Engineer: The target is the FMN-binding split barrel domain-containing general stress protein from bacteria, possibly just one domain of it: MRDAEKTVGNMIDKLKTAFIGSIDSEGFPNMKAMLQPRKREGIKTIYLTTNTSSMRVAQYRENNHACIYFCDTRFFRGVMLRGTMEVLTDPASKEMIWQEGDTMYYPEGVTDPDYCVLKFTAISGRFYSNFKSESFAVE

The starting design is an antibody Fv, numbered sequentially along each chain: VH: QVQLQQSGPGLVKPSGTLSLTCAVSGASISKDDILSWVRQSPGRGLEWIGGILRSGLTNYSPSLKSRVTMSVDQPKNQFSLHLTSVTAADTAVYYCARRGGRGDYWGQGTLVTVSS VL: DIQLTQSPSSLSVSVGDRVTITCRASQAVGYRGAWYQQKPGKAPKLLLYALSRRQSGVPSRFSGSGSGTDFTLTISSLQPEDFATYYCQHAYGLVFFGGGTKVEIK

In silico complex, binder last:
């Protein structure tokens, strides 16, 4: 792919759903649909919110291997980013991506114990379009 | 000190609209406060009606959603409830509430009776 | 929608007793359980939030715990002012209350 940063970055910015992959304690892959990421730094680092009590958080704390997938149904194309997931509970990380409306789901505000940040760090990806695919590294 | 004062009629005719207002004093409504209405009928428990943020973002109880409207009047530091097409089943004590980083505050309650 | 079932529906107890009230949700609650106290003619008062955190001004005899679908309120030594009705709550976008537990003097 000639410009993975631009192509994948645009997909992250425009698509309203992300799909995250995790490994359970039996070694099976698990997948969950997520809201659009809150922030990205290039295509290397992607930040999402989730519940600290969720099964995903427990899985990532045991095994941090992860993927994120974005699907564009208009053009029948997608991208998988492969990397690691870190669960962040420090005040600075939580404040960084806190948005209006979150209080409806986290009544204690940004300090709510069930609010946490997922920090995804990409290592590589695979772009799929027009029945073809291409792997790429992420710097 | 923060106080919530309710106002509105205590008697509403069937098929009419229940309208209540909650005035907040002692602090401005903040962007992260959840402003709520909760009702309690005699002999029944508490039933959440809905919540609204200062921005106008709302969530309503699924059972009441088709009949409920809530609003915030930021200049007046007030928020309101409208429940349409009322029946005797809507007779209850209605409470407003505010929950945020500065604590949990409730209005005094208003008994609303739906009767001819 | 989440259903919350409180047990027991009522208690007849004496001052000094240890009181435990259980709330069972139809789905896992995470840290989103809360407890309210209500006395006759008064608005509910928040006691505990996030399963176990006490609201400001709530005495230390009130404690909470929970995991999965179950969470509890415990009063370690009941005082005369604790005779009231207690409600559990779950809040995640939508808000649901339990049916209440009336704690009354024996």
């Amino acid at each position: 792919m000639r410009d993975a940063e631009k192509t994948v970055g645009n997909m992250i910015d425009k698509l309203k759903t992300a799909f995250i992959g995790s490994i359970d304690s039996e070694g099976f892959p698990n997948m969950k649909a997520m809201l659009q990421p809150r922030k990205r730094e290039g295509i290397k680092t992607i930040y999402l919110t989730t519940n600290t009590s969720s099964m995903r958080v427990a899985q990532y704390r045991e095994n941090n291997h992860a993927c994120i997938y974005f699907c564009d149904t208009r053009f029948f194309r997608g991208v998988m980013l492969r990397g690691t997931m870190e669960v962040l509970t420090d005040p600075a990380s939580k404040e960084m991506i806190w948005q209006e409306g979150d209080t409806m789901y986290y009544p204690e505000g940004v300090t709510d114990p069930d609010y946490c940040v997922l920090k995804f760090t990409a290592i590589s990806g695979r772009f799929y379009s027009n029945f073809k695919s291409e792997s790429f590294a992420v710097e | 000190q923060v106080q919530l004062q309710q106002s509105g009629p205590g008697l509403v005719k069937p098929s009419g609209t229940l309208s209540l207002t909650c005035a907040v004093s002692g602090a401005s409504i903040s962007k992260d406060d959840i402003l709520s209405w909760v009702r309690q009928s005699p002999g029944r428990g508490l039933e959440w009606i809905g919540g609204i943020l200062r921005s106008g973002l709302t969530n309503y109880s699924p059972s009441l959603k088709s009949r409920v409207t809530m609003s915030v009047d930021q200049p007046k530091n007030q928020f309101s409830l409208h429940l349409t097409s009322v029946t005797a089943a809507d007779t209850a004590v209605y409470y407003c509430a505010r929950r945020g980083g500065r604590g949990d505050y409730w209005g005094q309650g208003t008994l609303v009776t739906v009767s001819s | 929608d989440i259903q919350l079932t409180q047990s027991p529906s009522s208690l007849s107890v004496s001052v000094g007793d240890r009181v435990t009230i259980t709330c069972r949700a139809s789905q896992a609650v995470g840290y989103r359980g809360a407890w309210y106290q209500q006395k006759p003619g008064k608005a509910p008062k928040l006691l505990l939030y996030a399963l176990s955190r006490r609201q400001s001004g709530v005495p230390s005899r009130f404690s909470g715990s929970g995991s999965g679908t179950d969470f509890t309120l415990t009063i370690s030594s009941l005082q005369p002012e604790d005779f009231a009705t207690y409600y559990c709550q779950h809040a995640y976008g939508l808000v649901f209350f339990g049916g209440g537990t009336k704690v009354e003097i024996k």

How does it sit?

Analyst: Every verdict on binding comes from a computed assessment of the interface, and the structures too are predicted rather than measured. Heavy I34 and L53 cover a patch formed by target G101, T103, M104 and P107. Heavy S55 hydrogen-bonds to target E100, and heavy R99 forms a salt bridge with target E108.

Light R32 pairs with target D114 and hydrogen-bonds to target N51 and the backbone of target Y105. Light Y92 rests against that tyrosine, while light G93 makes a backbone-to-backbone hydrogen bond with target M104.

Engineer: What happens with heavy D32F and L57N?

Analyst: Heavy D32 in CDR-H1 only grazes target W98 and T103, and heavy L57 in CDR-H2 grazes target G101 and M104. The pair is computed to be strongly unfavorable, with no reliable placement of the antibody. Such marginal contacts don't explain so large a loss.

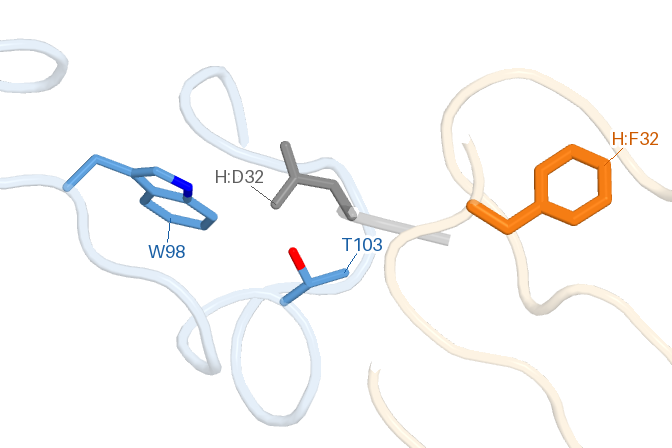
Heavy D32F is overlaid on the parent's pose near target W98 and T103, with the old side chain gray, the new one orange and target residues blue. In every panel, a dashed line is a polar contact in that particular model; the text follows the consensus of the predictions, so the two can differ.

Engineer: And light Y92D with G93P, in CDR-L3?

Analyst: Light Y92 leans on target Y105, and light G93 bonds to the backbone of target M104. This design is computed to be highly unfavorable, and no convincing complex emerges. Aspartate replaces an aromatic surface with a charge, while proline restricts the backbone and lacks an amide hydrogen. Either could be responsible.

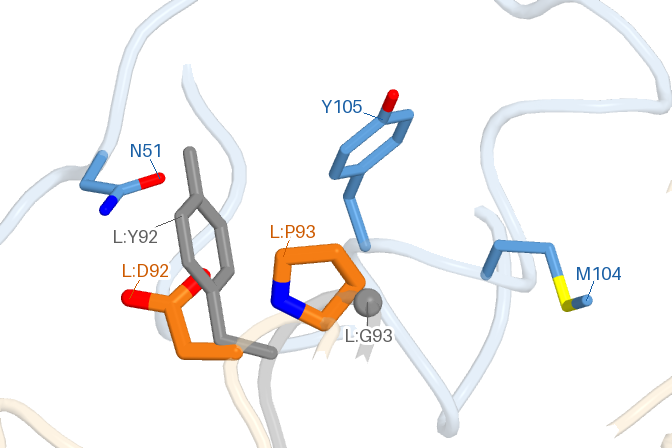
Light Y92D and G93P are shown with target N51, M104 and Y105.

Engineer: What about heavy L53G and S55T?

Analyst: In CDR-H2, heavy L53 lies against target G101 and M104, and heavy S55 bonds to target E100. The edits are computed to be very unfavorable, leaving the binding geometry uncertain. Stripping leucine's nonpolar surface away from the methionine is a plausible cause, though the threonine may contribute.

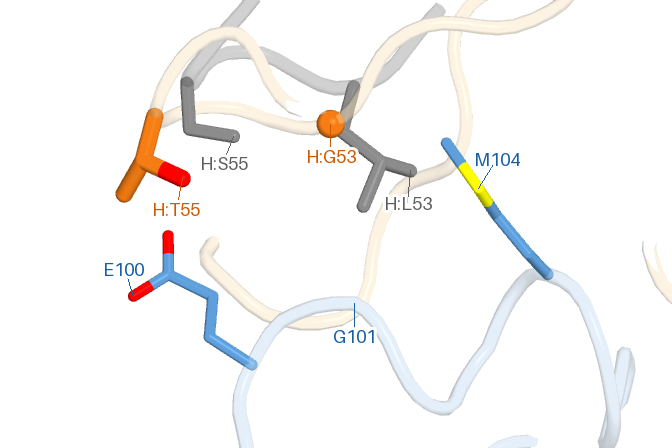
Heavy L53G and S55T appear beside target E100, G101 and M104.

Engineer: How does heavy G100H fare on its own?

Analyst: This CDR-H3 glycine has no consistent contact with the target. The edit is computed to be favorable, and the design becomes the parent. Histidine makes no steady contact either, but its neighbors rearrange. Heavy R102 takes over the salt bridge to target E108 from heavy R99, which now lies against target P107. Light Y31 loses target P113, and light Y49 loses target E108. The histidine probably acts indirectly, by reshaping the loop.

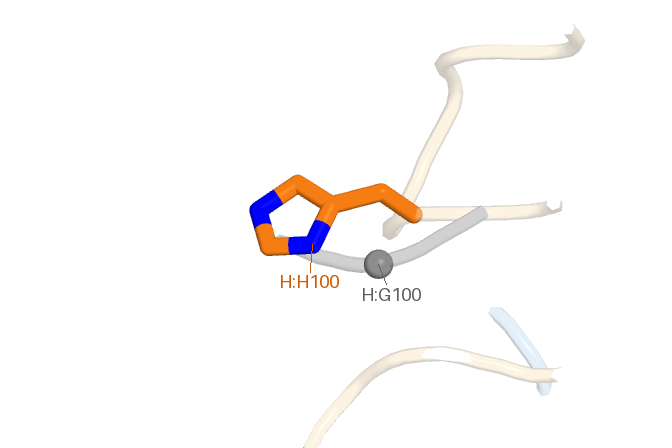
Heavy G100H is shown with no target residue close enough to draw.

Engineer: From that parent, what do light R53W and Y92V do?

Analyst: Here light R53 in CDR-L2 forms a salt bridge with target E108. Light Y92 hydrogen-bonds to target N51 and touches target Y105. Replacing both is computed to be strongly unfavorable, and the complex cannot be placed with confidence. Tryptophan cannot supply the charge, and valine lacks tyrosine's reach and hydroxyl, so either loss may matter.

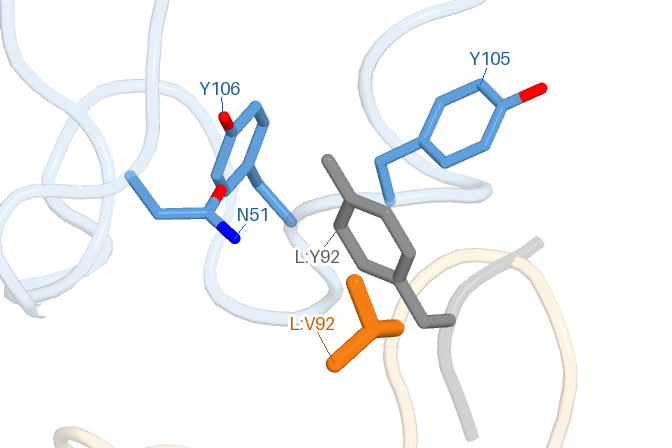
Light Y92V is drawn with target N51, Y105 and Y106.

Engineer: And light G93L alone?

Analyst: The glycine holds the backbone hydrogen bond to target M104. This single edit is computed to be highly unfavorable, with no dependable pose. Leucine could in principle make the same bond, so the inference is that this loop benefits from glycine's small size or its freedom to adopt unusual backbone angles.

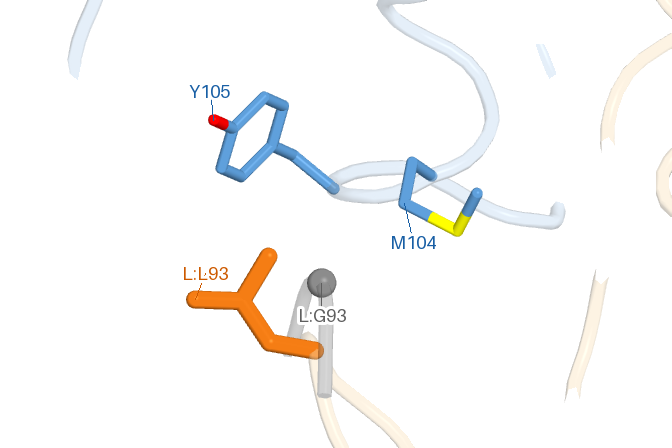
Light G93L is shown next to target M104 and Y105.

Engineer: What comes of light Y31L with A91S?

Analyst: Light Y31 in CDR-L1 rests on target S53 and D114, while light A91 has no lasting target contact. Together the edits are computed to be very unfavorable, and no trustworthy arrangement results. Losing the ring might matter, or a new hydroxyl might disturb CDR-L3. This design cannot separate the two.

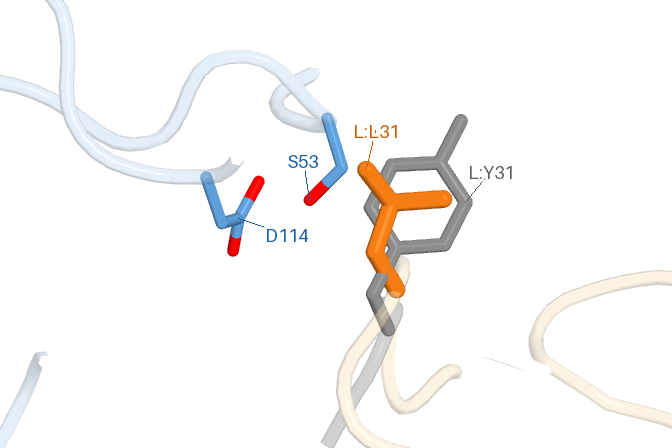
Light Y31L appears with target S53 and D114.

Engineer: How about heavy R102F with light G93Y?

Analyst: Heavy R102 pairs with target E108, and light G93 bonds to target M104. The combination is computed to be unfavorable by a wide margin, without a credible bound structure. It removes a positive charge facing a glutamate and replaces a glycine already sensitive to change. Both are plausible costs.

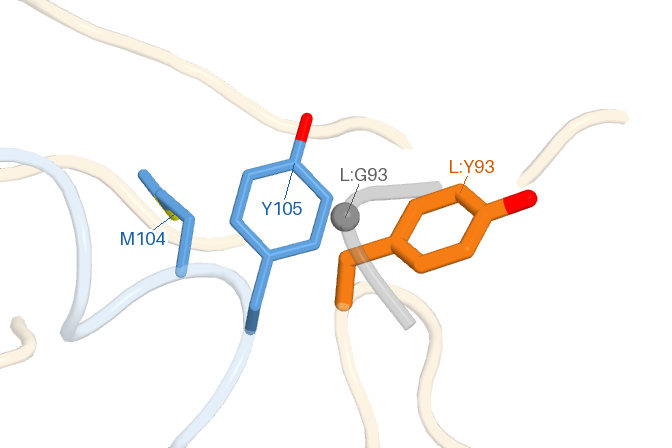
Light G93Y is drawn beside target M104 and Y105.

Engineer: Suppose light Y31L comes with R32K?

Analyst: Light Y31 touches target S53 and D114. Light R32 bonds to target N51 and the Y105 backbone, lies along target Y106, and pairs with target D114. This design is computed to be favorable, so both edits pass into the parent.

Leucine keeps both of tyrosine's contacts. Lysine retains the backbone bond and the salt bridge while giving up the rest, and heavy L53 gains contact with target T103. A well-placed positive charge seems to matter more than arginine's wider network, though neither edit can be credited alone. Since light L31 is acceptable here, suspicion for the earlier loss shifts toward light A91S, or toward leucine paired with arginine.

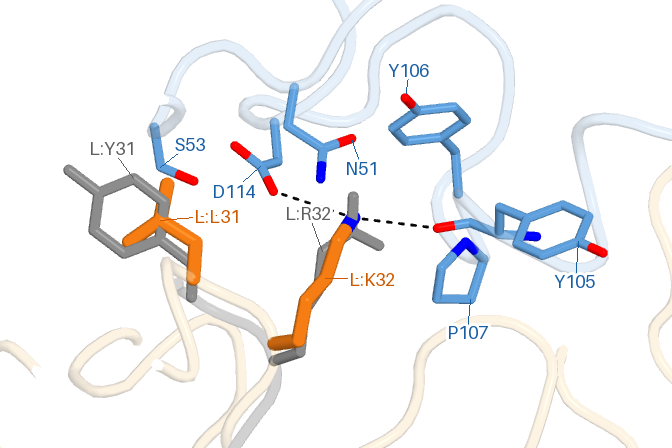
Light R32K and Y31L are shown among target N51, S53, Y105, Y106, P107 and D114.

Engineer: What follows from light K32F and G93I?

Analyst: Light K32 engages target D114 and the Y105 backbone, and light G93 engages the backbone of target M104. The result is computed to be strongly unfavorable, with the pose unresolved. Phenylalanine's side chain can make neither of lysine's polar interactions, but the glycine edit might account for the loss by itself.

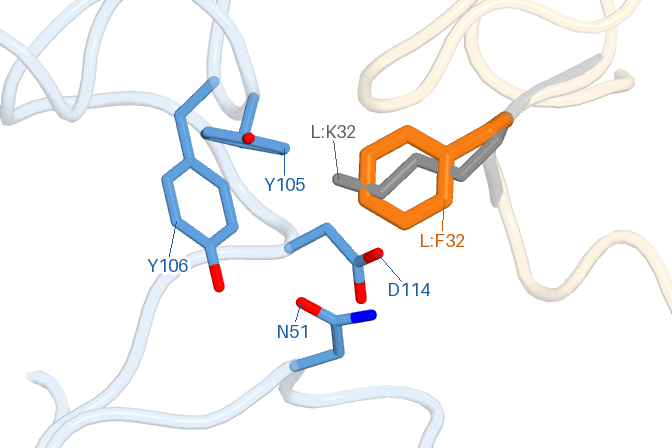
Light K32F is overlaid on the parent's pose near target N51, Y105, Y106 and D114.

Engineer: And heavy I34V with L53D?

Analyst: Heavy I34 in CDR-H1 covers target T103, M104 and P107, and heavy L53 covers target G101, T103 and M104. The pair is computed to be unfavorable. The shorter valine no longer reaches target P107, and aspartate gives up leucine's packing while bringing a negative charge near target E100. Heavy R99 also replaces R102 in the salt bridge to target E108. Thinner nonpolar contact and charge repulsion are both likely costs.

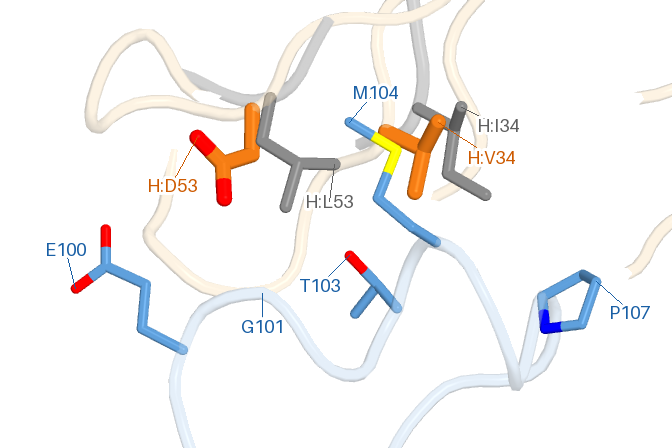
Heavy L53D and I34V appear with target E100, G101, T103, M104 and P107.

Engineer: What about heavy R54Y and L57I?

Analyst: Heavy R54 only brushes target E100, and heavy L57 now touches target G101. These edits are computed to be favorable and are carried into the parent. Isoleucine settles against target E100, while tyrosine has no steady target contact. The differently branched side chain may fit this edge better, or tyrosine may influence the loop, but the contacts don't decide between them.

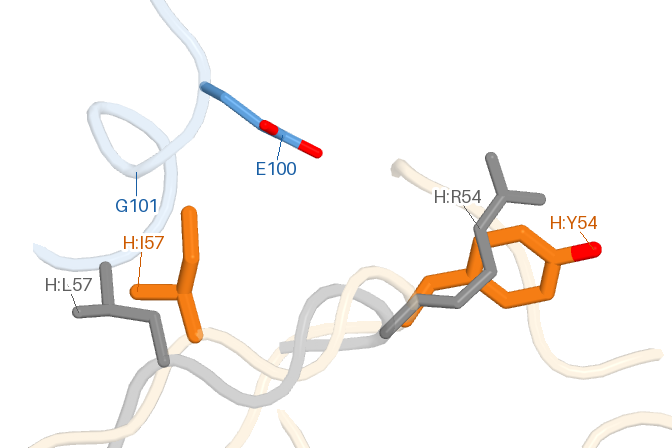
Heavy L57I and R54Y are drawn near target E100 and G101.

Engineer: How do heavy D32K and S55N compare with that parent?

Analyst: Heavy D32 skims target T103, while heavy S55 touches and hydrogen-bonds to target E100. The design is computed to be about neutral, so the parent stays. Lysine remains peripheral despite the reversed charge. Asparagine scarcely reaches target E100, but heavy Y54 now touches and bonds to that glutamate, which may compensate.

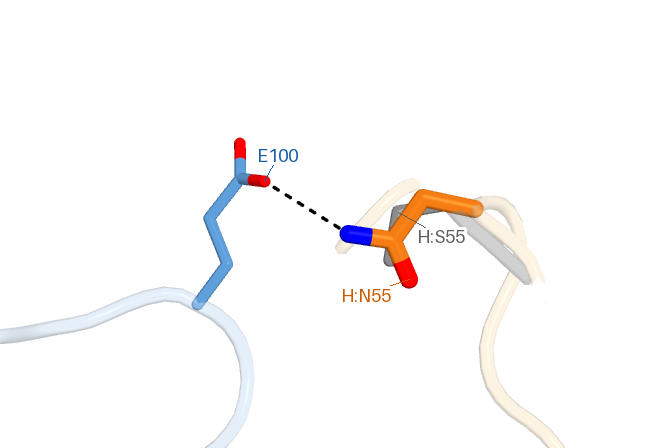
Heavy S55N is shown with target E100.

Engineer: What is the effect of heavy L53S with light G93M?

Analyst: Heavy L53 spans target G101, T103 and M104, and light G93 bonds to that methionine's backbone. This pairing is computed to be highly unfavorable. Serine makes only glancing contact with target E100 and M104, and heavy I34 and R99 both lose target P107. Light M93 keeps the backbone bond and touches target Y105, so a side chain can fit there, though perhaps at a cost to the surrounding fit. Lost leucine packing is another likely cause.

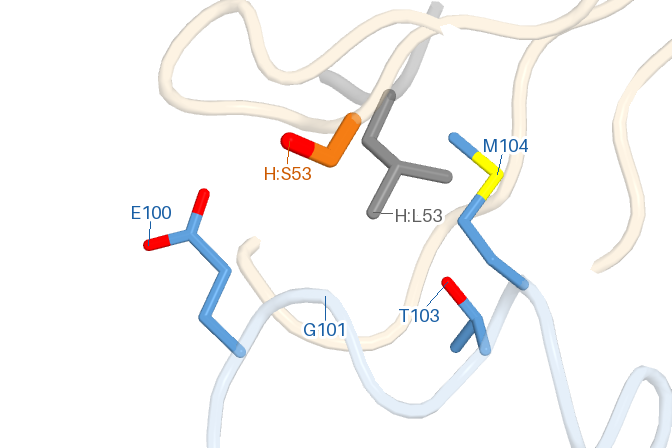
Heavy L53S appears beside target E100, G101, T103 and M104.

Engineer: And heavy I34Y with light L31Y?

Analyst: Heavy I34 sits on target T103, M104 and P107, and light L31 on target S53 and D114. The design is computed to be very unfavorable. The restored light tyrosine keeps the same partners, but heavy Y34 misses target P107, and heavy L53 loses target T103. A bulky ring may fit this patch poorly, although the light edit could share the blame.

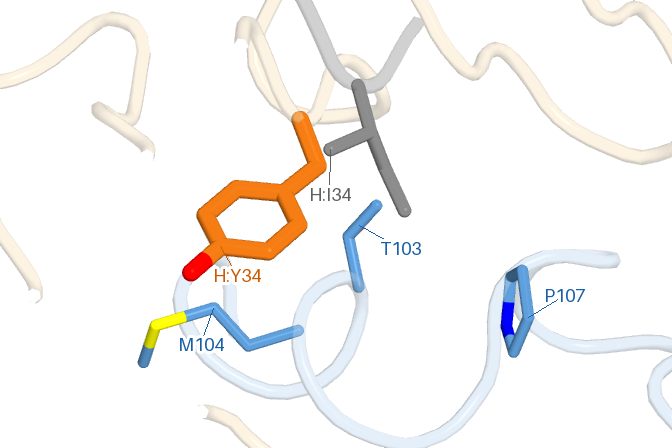
Heavy I34Y is drawn with target T103, M104 and P107.

Engineer: What does heavy S55N do by itself?

Analyst: The serine touches target E100 and hydrogen-bonds to it. The edit is computed to make essentially no difference and is not kept. Asparagine preserves the bond, and heavy Y54 adds another to the same glutamate. An extra hydrogen bond may bring little when it has to compete with water.

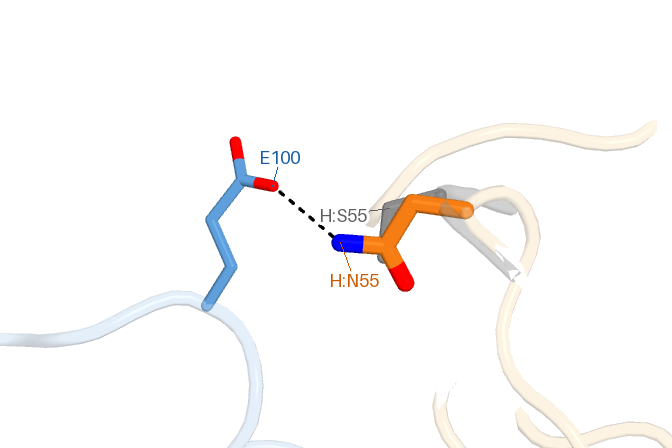
Heavy S55N is shown next to target E100.

Engineer: Which design comes out best overall?

Analyst: The one carrying heavy R54Y, L57I and G100H with light Y31L and R32K. It is computed to be far more favorable than the start, and its predicted interface is moderately confident. Its sequence is: VH: QVQLQQSGPGLVKPSGTLSLTCAVSGASISKDDILSWVRQSPGRGLEWIGGILYSGITNYSPSLKSRVTMSVDQPKNQFSLHLTSVTAADTAVYYCARRHGRGDYWGQGTLVTVSS VL: DIQLTQSPSSLSVSVGDRVTITCRASQAVGLKGAWYQQKPGKAPKLLLYALSRRQSGVPSRFSGSGSGTDFTLTISSLQPEDFATYYCQHAYGLVFFGGGTKVEIK

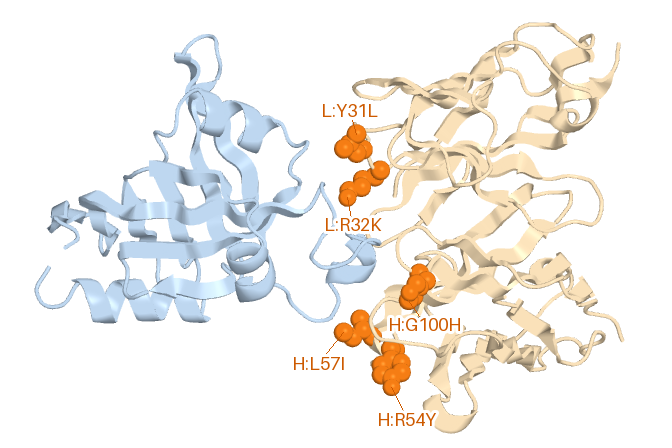
The whole final complex shows the target in pale blue and the binder in pale orange, with side chains that differ from the start as orange spheres.

Engineer: So what does this target want from a binder?

Analyst: The predictions favor medium-sized aliphatic side chains, heavy I34 and L53, over the patch around target T103, M104 and P107. They favor positive charges facing two nearby acids, with light K32 at target D114 and heavy R102 at target E108, the latter apparently helped into place by heavy H100. Target E100 accepts serine or asparagine at heavy 55, with heavy I57 alongside. In the light chain, the preferred design places L31 against target S53 and D114, Y92 against target N51 and Y105, and G93 against the backbone of target M104.

The clearest thing to avoid is replacing light G93, since every design that does so is predicted to be far worse, including one with no other edit. The predictions also lean against small or acidic residues at heavy 53, a bulky ring at heavy 34, and losing light Y92 or either positive charge, although those lessons rest on paired edits.